The target was a helix-turn-helix transcriptional regulator from Leuconostoc suionicum.

Target sequence: MEIRFPIQLKKLRTGLSMSQEDIAGKLYISRQAVSRWESGDATPDMSNLIKLAEIFDCSLDTLVLGTEPKQDNIDDKIDKWWVAIPLVAILGGTIPDIIQAFK

Starting antibody Fv, with heavy and light chains each numbered sequentially: VH: QVQLQQSGPRLVRPSQTLSLTCAISGDSVTSRKIHWSWIRQSPSRGLEWLGRTSYILDWTNDYAVSVKSRITVNPDTSRNQFTLQLNSVTPEDTALYYCARIAAPPYPDKDHYWGQGTLVTVSS VL: QSALTQPASVSGSPGQSITISCTGTSSNIGGFDDITWYQQHPDKAPKVLLYYVSNRQSGVSSRFSGSKSGNTASLTISGLQAEDQADYHCSSLADDKYFVFGGGTKLTVL

Structure prediction before any mutation:
């Protein structure tokens, strides 16, 4: 199991168009602390990891390991599920019910 | 389906404030990972990003350096819309103004949505 | 002047492939993958074709493809058709939080 947090932090924040200073502001820390996280020179505490996961709206597995949540991994067969399972939610099913059926 | 409907005056006098509204249907202005953006287009400058508001734990605004001293972009959660205010306008601010919903990657909502455009003329 | 450089015009015949370039710097295209291509017909709002370098917007033909190398992003249109005649714009994230546009390219289908 490989820790990918420095890479994931940079990827996720630039995906939201957020600077290191923007992240630091949301966490009430210095920009230099965020810079050290991205270089691998330091690691955040658990409180800051949880806040980062909230900012990015992602799981800790995604943030720290770069892995998809377990439920998303079963979607490879239905990766374009709008294409493969048209309008099931309209016909009385929901997307969670459909995903559950494939587990 | 997400739709953006723009409204606001089409003629503004120099030194006044340009105000435009972008009403959202099919989504919420508080949706996470969405940049509610204003862009303008003129023959002389082409497309120009003005700024945005985004709900990331709290409201965050980012503005282009060229207009940062004069611009405000505000969400209105009760009406599910967002607004542009551009103060102290000059004829150089005459342009076709667009609002846009820009989702941040990597996300299930891959579509970008633009309003219909509002031509605003700044003149006496 | 525009932060990103595009050719002012390009032309091609039906059935050909054409490529439109969008060149910036390490502070925008070279440093970020949030790069978007737009198609704009006269008197219409721009429509997104590609986002994040190469992902096609819903409903966009596979004839449109995108790539990036260094400080240059490229839009390629294969199998050129008359309706492809339009203005094409690029944009990029810049300095982590701002967006910049190219000056636009007029595509003429001969």
């Amino acid at each position: 199991m490989e820790i990918r947090f420095p890479i994931q932090l940079k990827k996720l924040r630039t995906g939201l168009s957020m600077s290191q200073e923007d992240i630091a502001g949301k966490l009430y820390i210095s920009r230099q602390a965020v810079s050290r996280w991205e270089s691998g020179d330091a690691t955040p505490d658990m409180s800051n990891l949880i806040k980062l996961a909230e900012i990015f709206d992602c799981s800790l597995d995604t943030l720290v390991l770069g892995t998809e949540p377990k439920q998303d991994n079963i979607d490879d067969k239905i990766d374009k599920w709008w294409v493969a399972i048209p309008l099931v939610a309209i016909l009385g099913g929901t997307i969670p019910d459909i995903i559950q059926a494939f587990k | 389906q997400v739709q953006l409907q723009q409204s606001g005056p089409r003629l503004v006098r120099p030194s006044q404030t340009l105000s435009l509204t972008c009403a959202i249907s099919g989504d919420s202005v508080t949706s996470r990972k969405i940049h509610w953006s204003w862009i303008r287009q003129s023959p002389s400058r082409g497309l120009e990003w003005l700024g945005r508001t985004s709900y990331i734990l709290d409201w965050t605004n980012d503005y282009a350096v060229s207009v940062k001293s004069r611009i405000t972009v505000n969400p209105d959660t009760s009406r599910n819309q967002f607004t542009l205010q551009l103060n102290s306008v000059t004829p150089e601010d005459t342009a076709l103004y667009y609002c846009a919903r820009i989702a941040a990657p990597p996300y299930p909502d891959k579509d970008h949505y633009w309003g219909q455009g509002t031509l605003v003329t700044v003149s006496s | 002047q525009s932060a990103l450089t595009q050719p002012a015009s390009v032309s091609g015949s039906p059935g050909q492939s054409i490529t439109i370039s969008c060149t910036g710097t390490s502070s925008n295209i070279g440093g970020f993958d949030d790069i978007t291509w737009y198609q704009q017909h006269p008197d219409k709002a721009p429509k997104v074709l590609l986002y994040y370098v190469s992902n096609r917007q819903s409903g966009v033909s596979s004839r449109f493809s995108g790539s990036k190398s260094g400080n240059t992003a490229s839009l390629t249109i294969s199998g050129l058709q008359a309706e492809d005649q339009a203005d094409y714009h690029c944009s990029s994230l810049a300095d982590d939080k701002y967006f910049v546009f190219g000056g636009g390219t007029k595509l003429t289908v001969l």

Every structure and outcome here was computed, so prediction rather than an assay settled each comparison.

The first round made heavy Pro105Tyr in CDR-H3, and predicted binding was stronger. Proline had rested against target Gly15, whereas tyrosine lay against target Lys11, whose long side chain probably offered a good surface for an aromatic ring. The pose also shifted, and heavy Arg32 gained a hydrogen bond to the backbone of target Ile55. The substitution was carried forward.

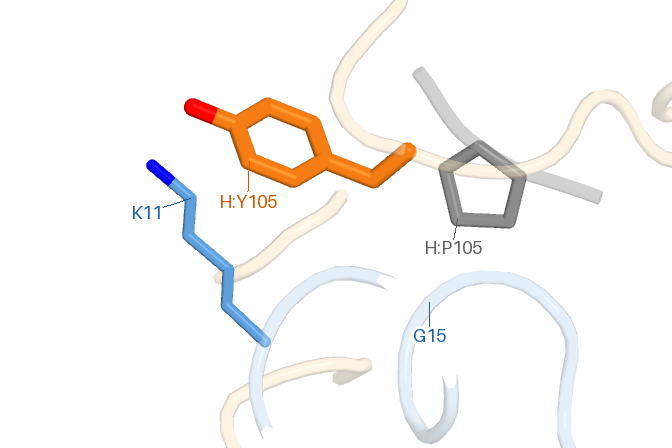
Heavy Pro105Tyr with target Lys11 and Gly15; close-ups show the old side chain in gray, the new in orange and target residues in blue. Only one of the repeated predictions is pictured each time, with dashes for its possible hydrogen bonds; the discussion ignores those that don't recur across predictions.

Heavy Asp58Glu, in CDR-H2, left predicted binding about level with the best design so far. Aspartate had only grazed target Lys26, and the longer glutamate formed a salt bridge with it in a shifted pose. The new ion pair brought no net gain, so aspartate stayed.

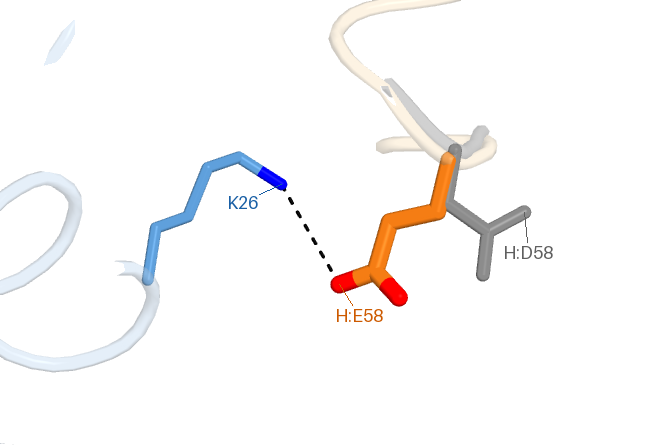
Heavy Asp58Glu with target Lys26, the old binder laid onto the new pose.

In CDR-H1, heavy Lys33Gly was disfavored by the calculation. Lysine had packed against target Asp57, paired with its charge and hydrogen-bonded to its backbone. With glycine, which has no side chain to offer and may loosen the loop, the antibody could not be placed reliably.

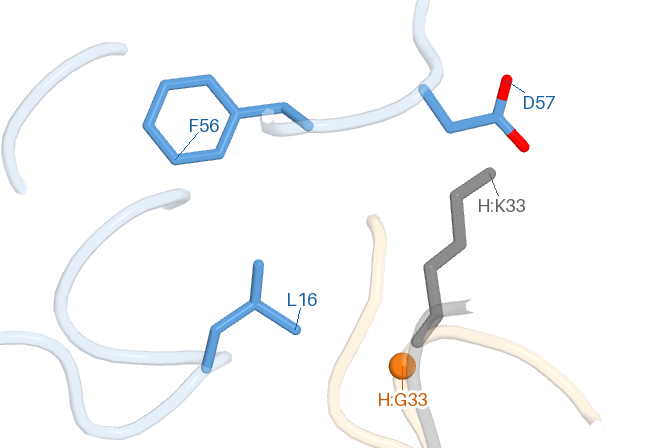
Heavy Lys33Gly with target Leu16, Phe56 and Asp57.

Round four changed both CDR3 loops with heavy Tyr107Phe + light Asp96Thr + light Lys97Thr, and predicted binding was far weaker. Heavy Tyr107 had hydrogen-bonded to the backbone of target Phe56, while light Asp96 and Lys97 had formed salt bridges with target Arg13 and Asp22, respectively. With a hydroxyl and two charges gone, no dependable pose emerged. This round alone could not divide the blame.

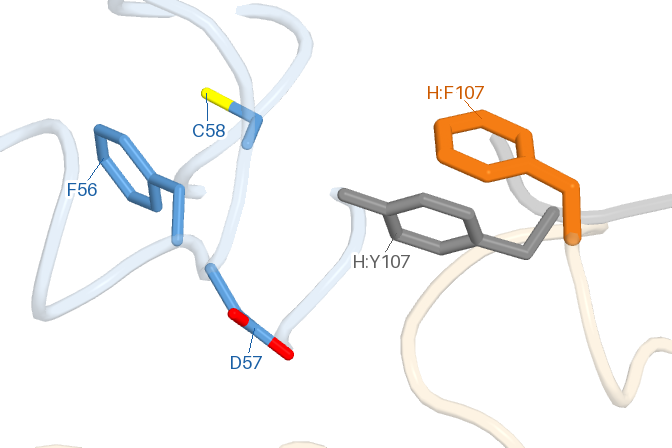
Heavy Tyr107Phe with target Phe56, Asp57 and Cys58, the variant laid onto the earlier design's pose.

Light Lys97Leu, made alone, was predicted to destabilize the complex greatly. Leucine is hydrophobic and could not replace the salt bridge to target Asp22, and the antibody's placement again became uncertain. Losing this lysine could therefore have explained much of the preceding result.

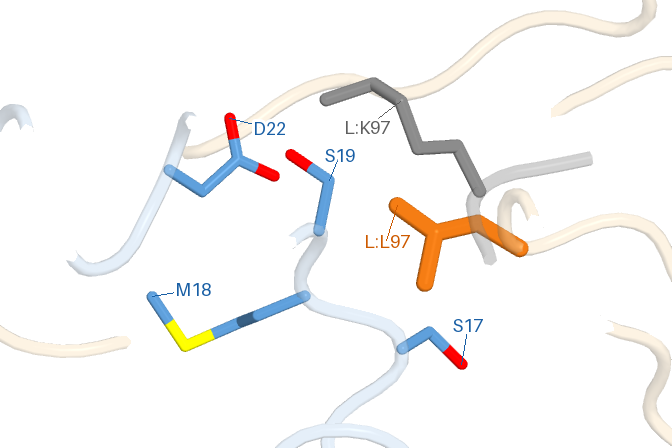
Light Lys97Leu with target Ser17, Met18, Ser19 and Asp22.

Light Phe99His, also in CDR-L3, was favored by the calculation and joined the best design so far. Histidine is smaller and more polar, but both rings merely brushed target Ser17, so the contacts did not explain the gain.

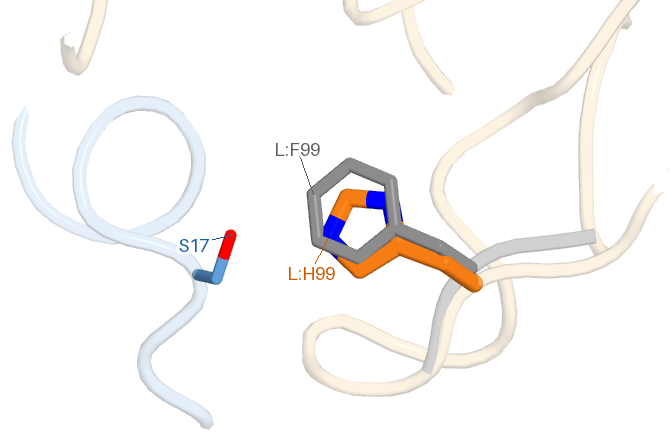
Light Phe99His with target Ser17.

With light Asp34Ile in CDR-L1, predicted binding was essentially unchanged. Aspartate had made marginal contact with target Ser17, while isoleucine settled against target Thr14. Trading a charge for this packing gave no clear advantage, and the substitution was dropped.

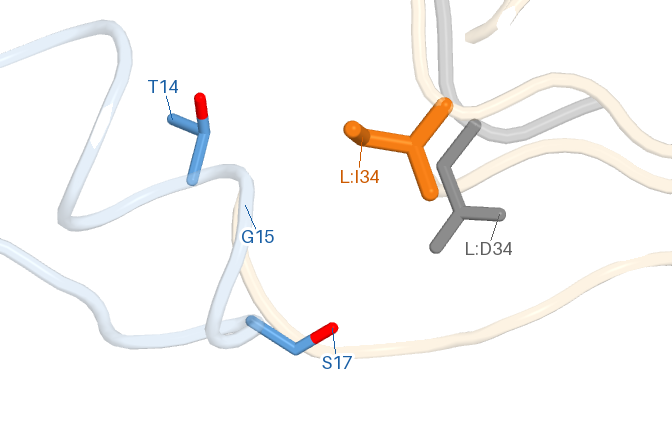
Light Asp34Ile with target Thr14, Gly15 and Ser17.

Round eight tried light Lys97Tyr, which weakened predicted binding. Tyrosine leaned on target Ser19, but the salt bridge to target Asp22 was gone. Neighboring light Asp96 also lost its salt bridge with target Arg13 and its packing against target Ser19. Aromatic contact apparently could not make up for the lost charge pairing.

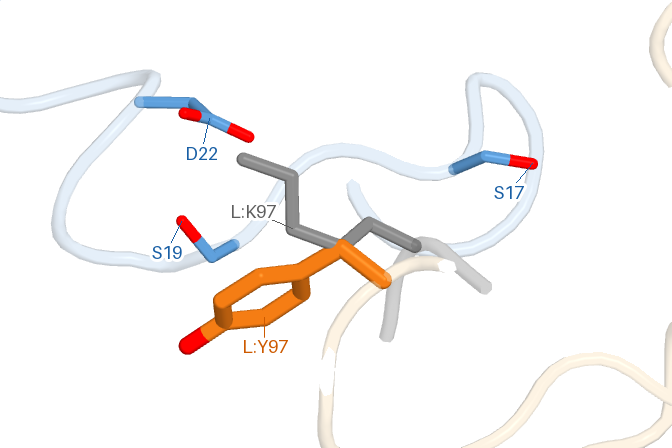
Light Lys97Tyr with target Ser17, Ser19 and Asp22.

Heavy Tyr107Ser was neither favored nor disfavored. In the best design so far, this tyrosine lay against target Leu12 and Leu16, whereas the small serine found no lasting contact. Heavy Arg32 and Lys33 also lost their hydrogen bonds to the backbone of target Ile55 and Asp57. The contacts did not reveal why these losses cost so little, and tyrosine was retained.

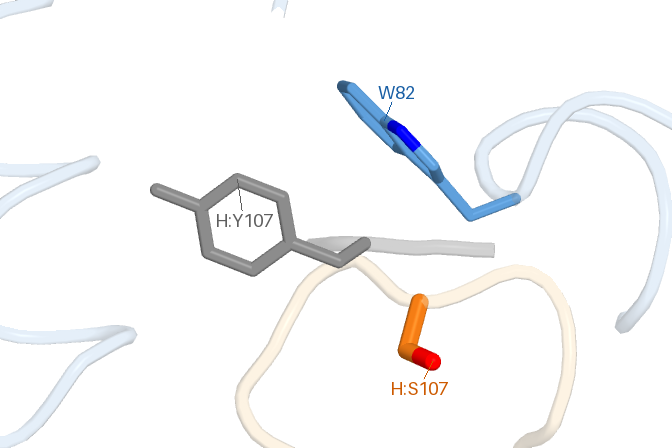
Heavy Tyr107Ser with target Trp82, the old binder laid onto the new pose.

Heavy His35Lys, in CDR-H1, was predicted to stabilize the complex and was kept. Histidine had packed against target Leu16 and hydrogen-bonded to its backbone. Lysine bonded instead to the backbone of target Gly15 and to target Ser17, suggesting that a long, flexible donor suited this helix end. Elsewhere, heavy Ile56 gained contact with target Lys26, and light Leu93 lost its packing against target Ser17.

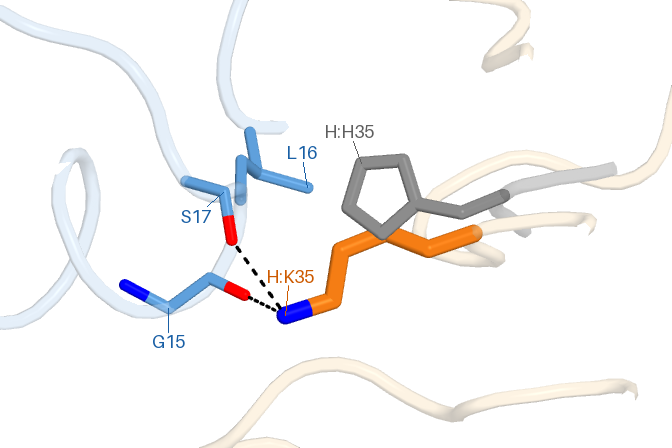
Heavy His35Lys with target Gly15, Leu16 and Ser17.

Round eleven, heavy Lys33Asn, made little difference to predicted binding and was not adopted. Asparagine preserved the packing against target Leu16 but exchanged lysine's contacts with target Asp57 for a hydrogen bond to the backbone of target Phe56. Set beside the glycine result, this suggested that reaching the target backbone mattered more here than the salt bridge.

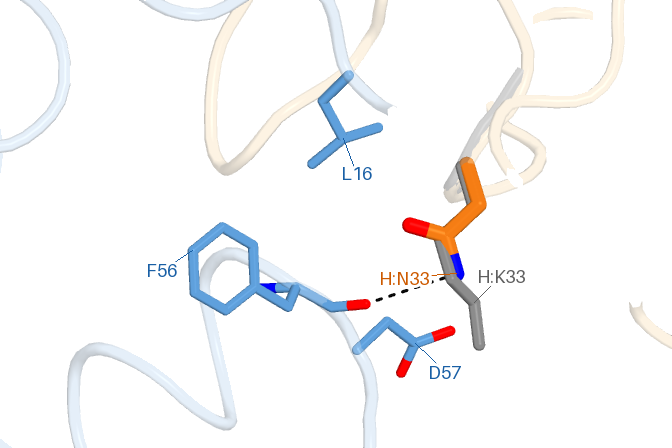
Heavy Lys33Asn with target Leu16, Phe56 and Asp57, the old binder laid onto the new pose.

Round twelve combined heavy Lys33Asn + heavy Arg52Gln + light His99Phe. Predicted binding was stronger, and all three were carried forward. Heavy Asn33 again bonded to the backbone of target Phe56. In CDR-H2, heavy Gln52 hydrogen-bonded to target Ser17, where arginine had engaged that residue's backbone. The restored light Phe99 had no consistent contact.

Other residues adjusted as well. Heavy Tyr105 gained a hydrogen bond to target Gln8, and light Phe32 and Asp96 gained packing against target Lys10 and Thr14, respectively. Heavy Lys35 lost its bond to target Ser17, while heavy Ile56 and Thr60 let go of target Lys26. No single substitution could be credited.

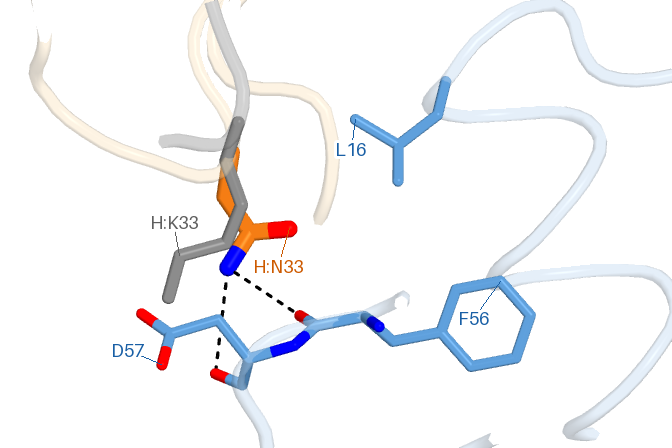
Heavy Lys33Asn with target Leu16, Phe56 and Asp57.

Heavy Lys35Gln was disfavored relative to the best design so far. Glutamine kept the hydrogen bond to the backbone of target Gly15 and added one to target Ser17, but lacked lysine's charge and its packing against that glycine. Backbone carbonyls at the end of a helix attract positive groups, which may be why lysine outdid both histidine and glutamine.

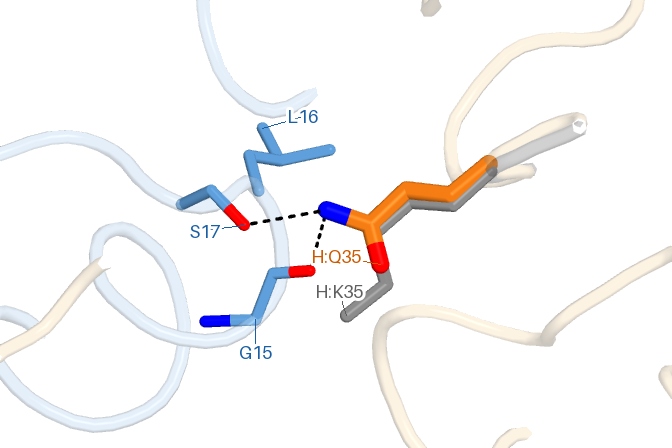
Heavy Lys35Gln with target Gly15, Leu16 and Ser17.

With light Lys97Ser, predicted binding became much weaker. Lysine had by then combined its salt bridge to target Asp22 with hydrogen bonds and packing at target Ser17, and serine kept only the packing. The pose shifted, and heavy Tyr105 lost its bond to target Gln8. As with leucine and tyrosine, the likely problem was the missing long, positive side chain.

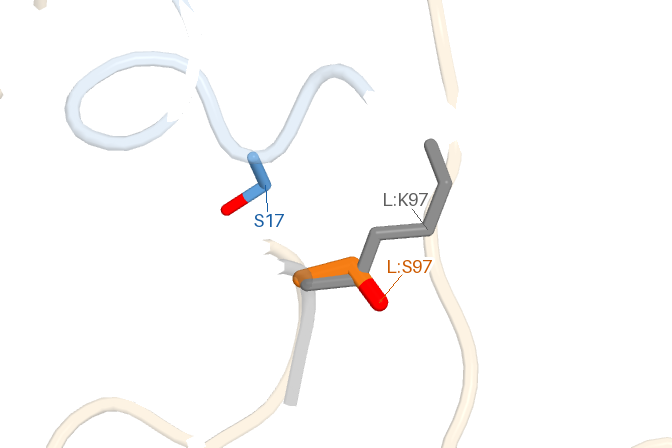
Light Lys97Ser with target Ser17, the old binder laid onto the new pose.

Heavy Asn33Asp was predicted to destabilize the complex severely. The hydrogen bond to the backbone of target Phe56 disappeared, and aspartate formed a salt bridge with target Lys11 in a different pose. Although similar in size to asparagine, its charged side chain cannot donate a hydrogen bond and may have been repelled by target Asp57.

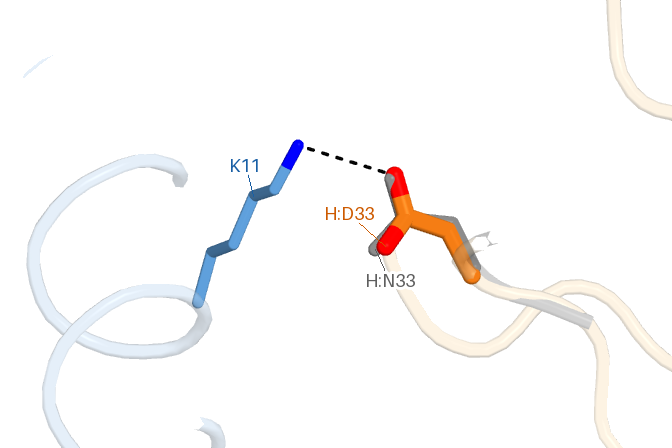
Heavy Asn33Asp with target Lys11, the old binder laid onto the new pose.

Heavy Ala104Glu, in CDR-H3, was strongly disfavored by the calculation. Alanine had nestled against target Gly15 and Leu16, while glutamate held no stable contact, probably being too large and polar for that spot. Heavy Arg32 and Tyr105 lost hydrogen bonds to target Ile55 and Gln8, and light Asp96 came away from target Thr14. New contacts from heavy Asn33, heavy Ile56 and light Asp34 did not compensate.

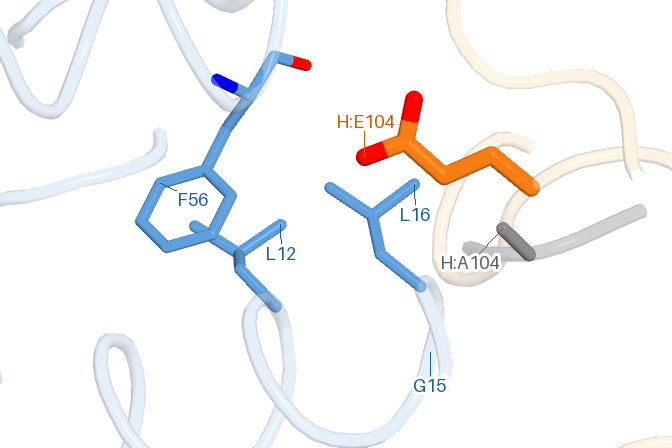
Heavy Ala104Glu with target Leu12, Gly15, Leu16 and Phe56.

The best design overall came from round twelve, with far stronger predicted binding than the start. It carried heavy Lys33Asn + heavy His35Lys + heavy Arg52Gln + heavy Pro105Tyr, and its light chain had returned to the starting sequence.

Final design: VH: QVQLQQSGPRLVRPSQTLSLTCAISGDSVTSRNIKWSWIRQSPSRGLEWLGQTSYILDWTNDYAVSVKSRITVNPDTSRNQFTLQLNSVTPEDTALYYCARIAAYPYPDKDHYWGQGTLVTVSS VL: QSALTQPASVSGSPGQSITISCTGTSSNIGGFDDITWYQQHPDKAPKVLLYYVSNRQSGVSSRFSGSKSGNTASLTISGLQAEDQADYHCSSLADDKYFVFGGGTKLTVL

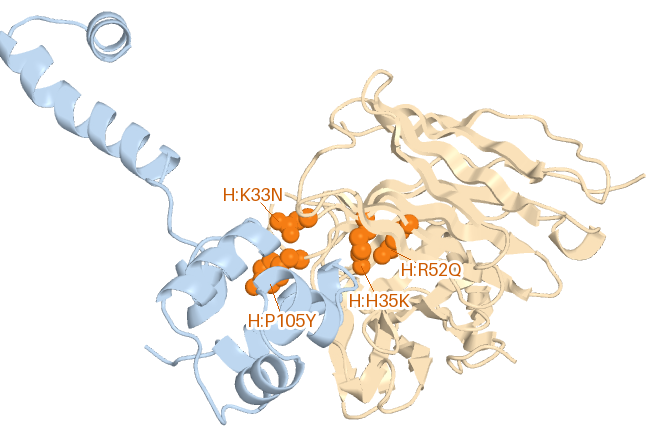
The whole final complex, with the target in pale blue, the binder in pale orange and side chains that differ from the start as orange spheres.

Against this target, the predictions favored a long, positive side chain at light 97 to pair with target Asp22, beside light Asp96 facing target Arg13, though that aspartate was never changed alone. Around target Gly15 to Ser17, they favored lysine at heavy 35 and a small alanine at heavy 104, with glutamine at heavy 52 supported only as part of a combination. They also favored tyrosine at heavy 105 against target Lys11, and a hydrogen-bond donor, asparagine or lysine, at heavy 33 to reach the backbone of target Phe56 or Asp57.

The predictions argued against removing the charge at light 97 or heavy 35, placing glycine at heavy 33, or putting an acid at heavy 33 or 104. Light 34, heavy 58 and heavy 107 tolerated the single substitutions tried. An added salt bridge or hydrogen bond did not by itself ensure stronger predicted binding.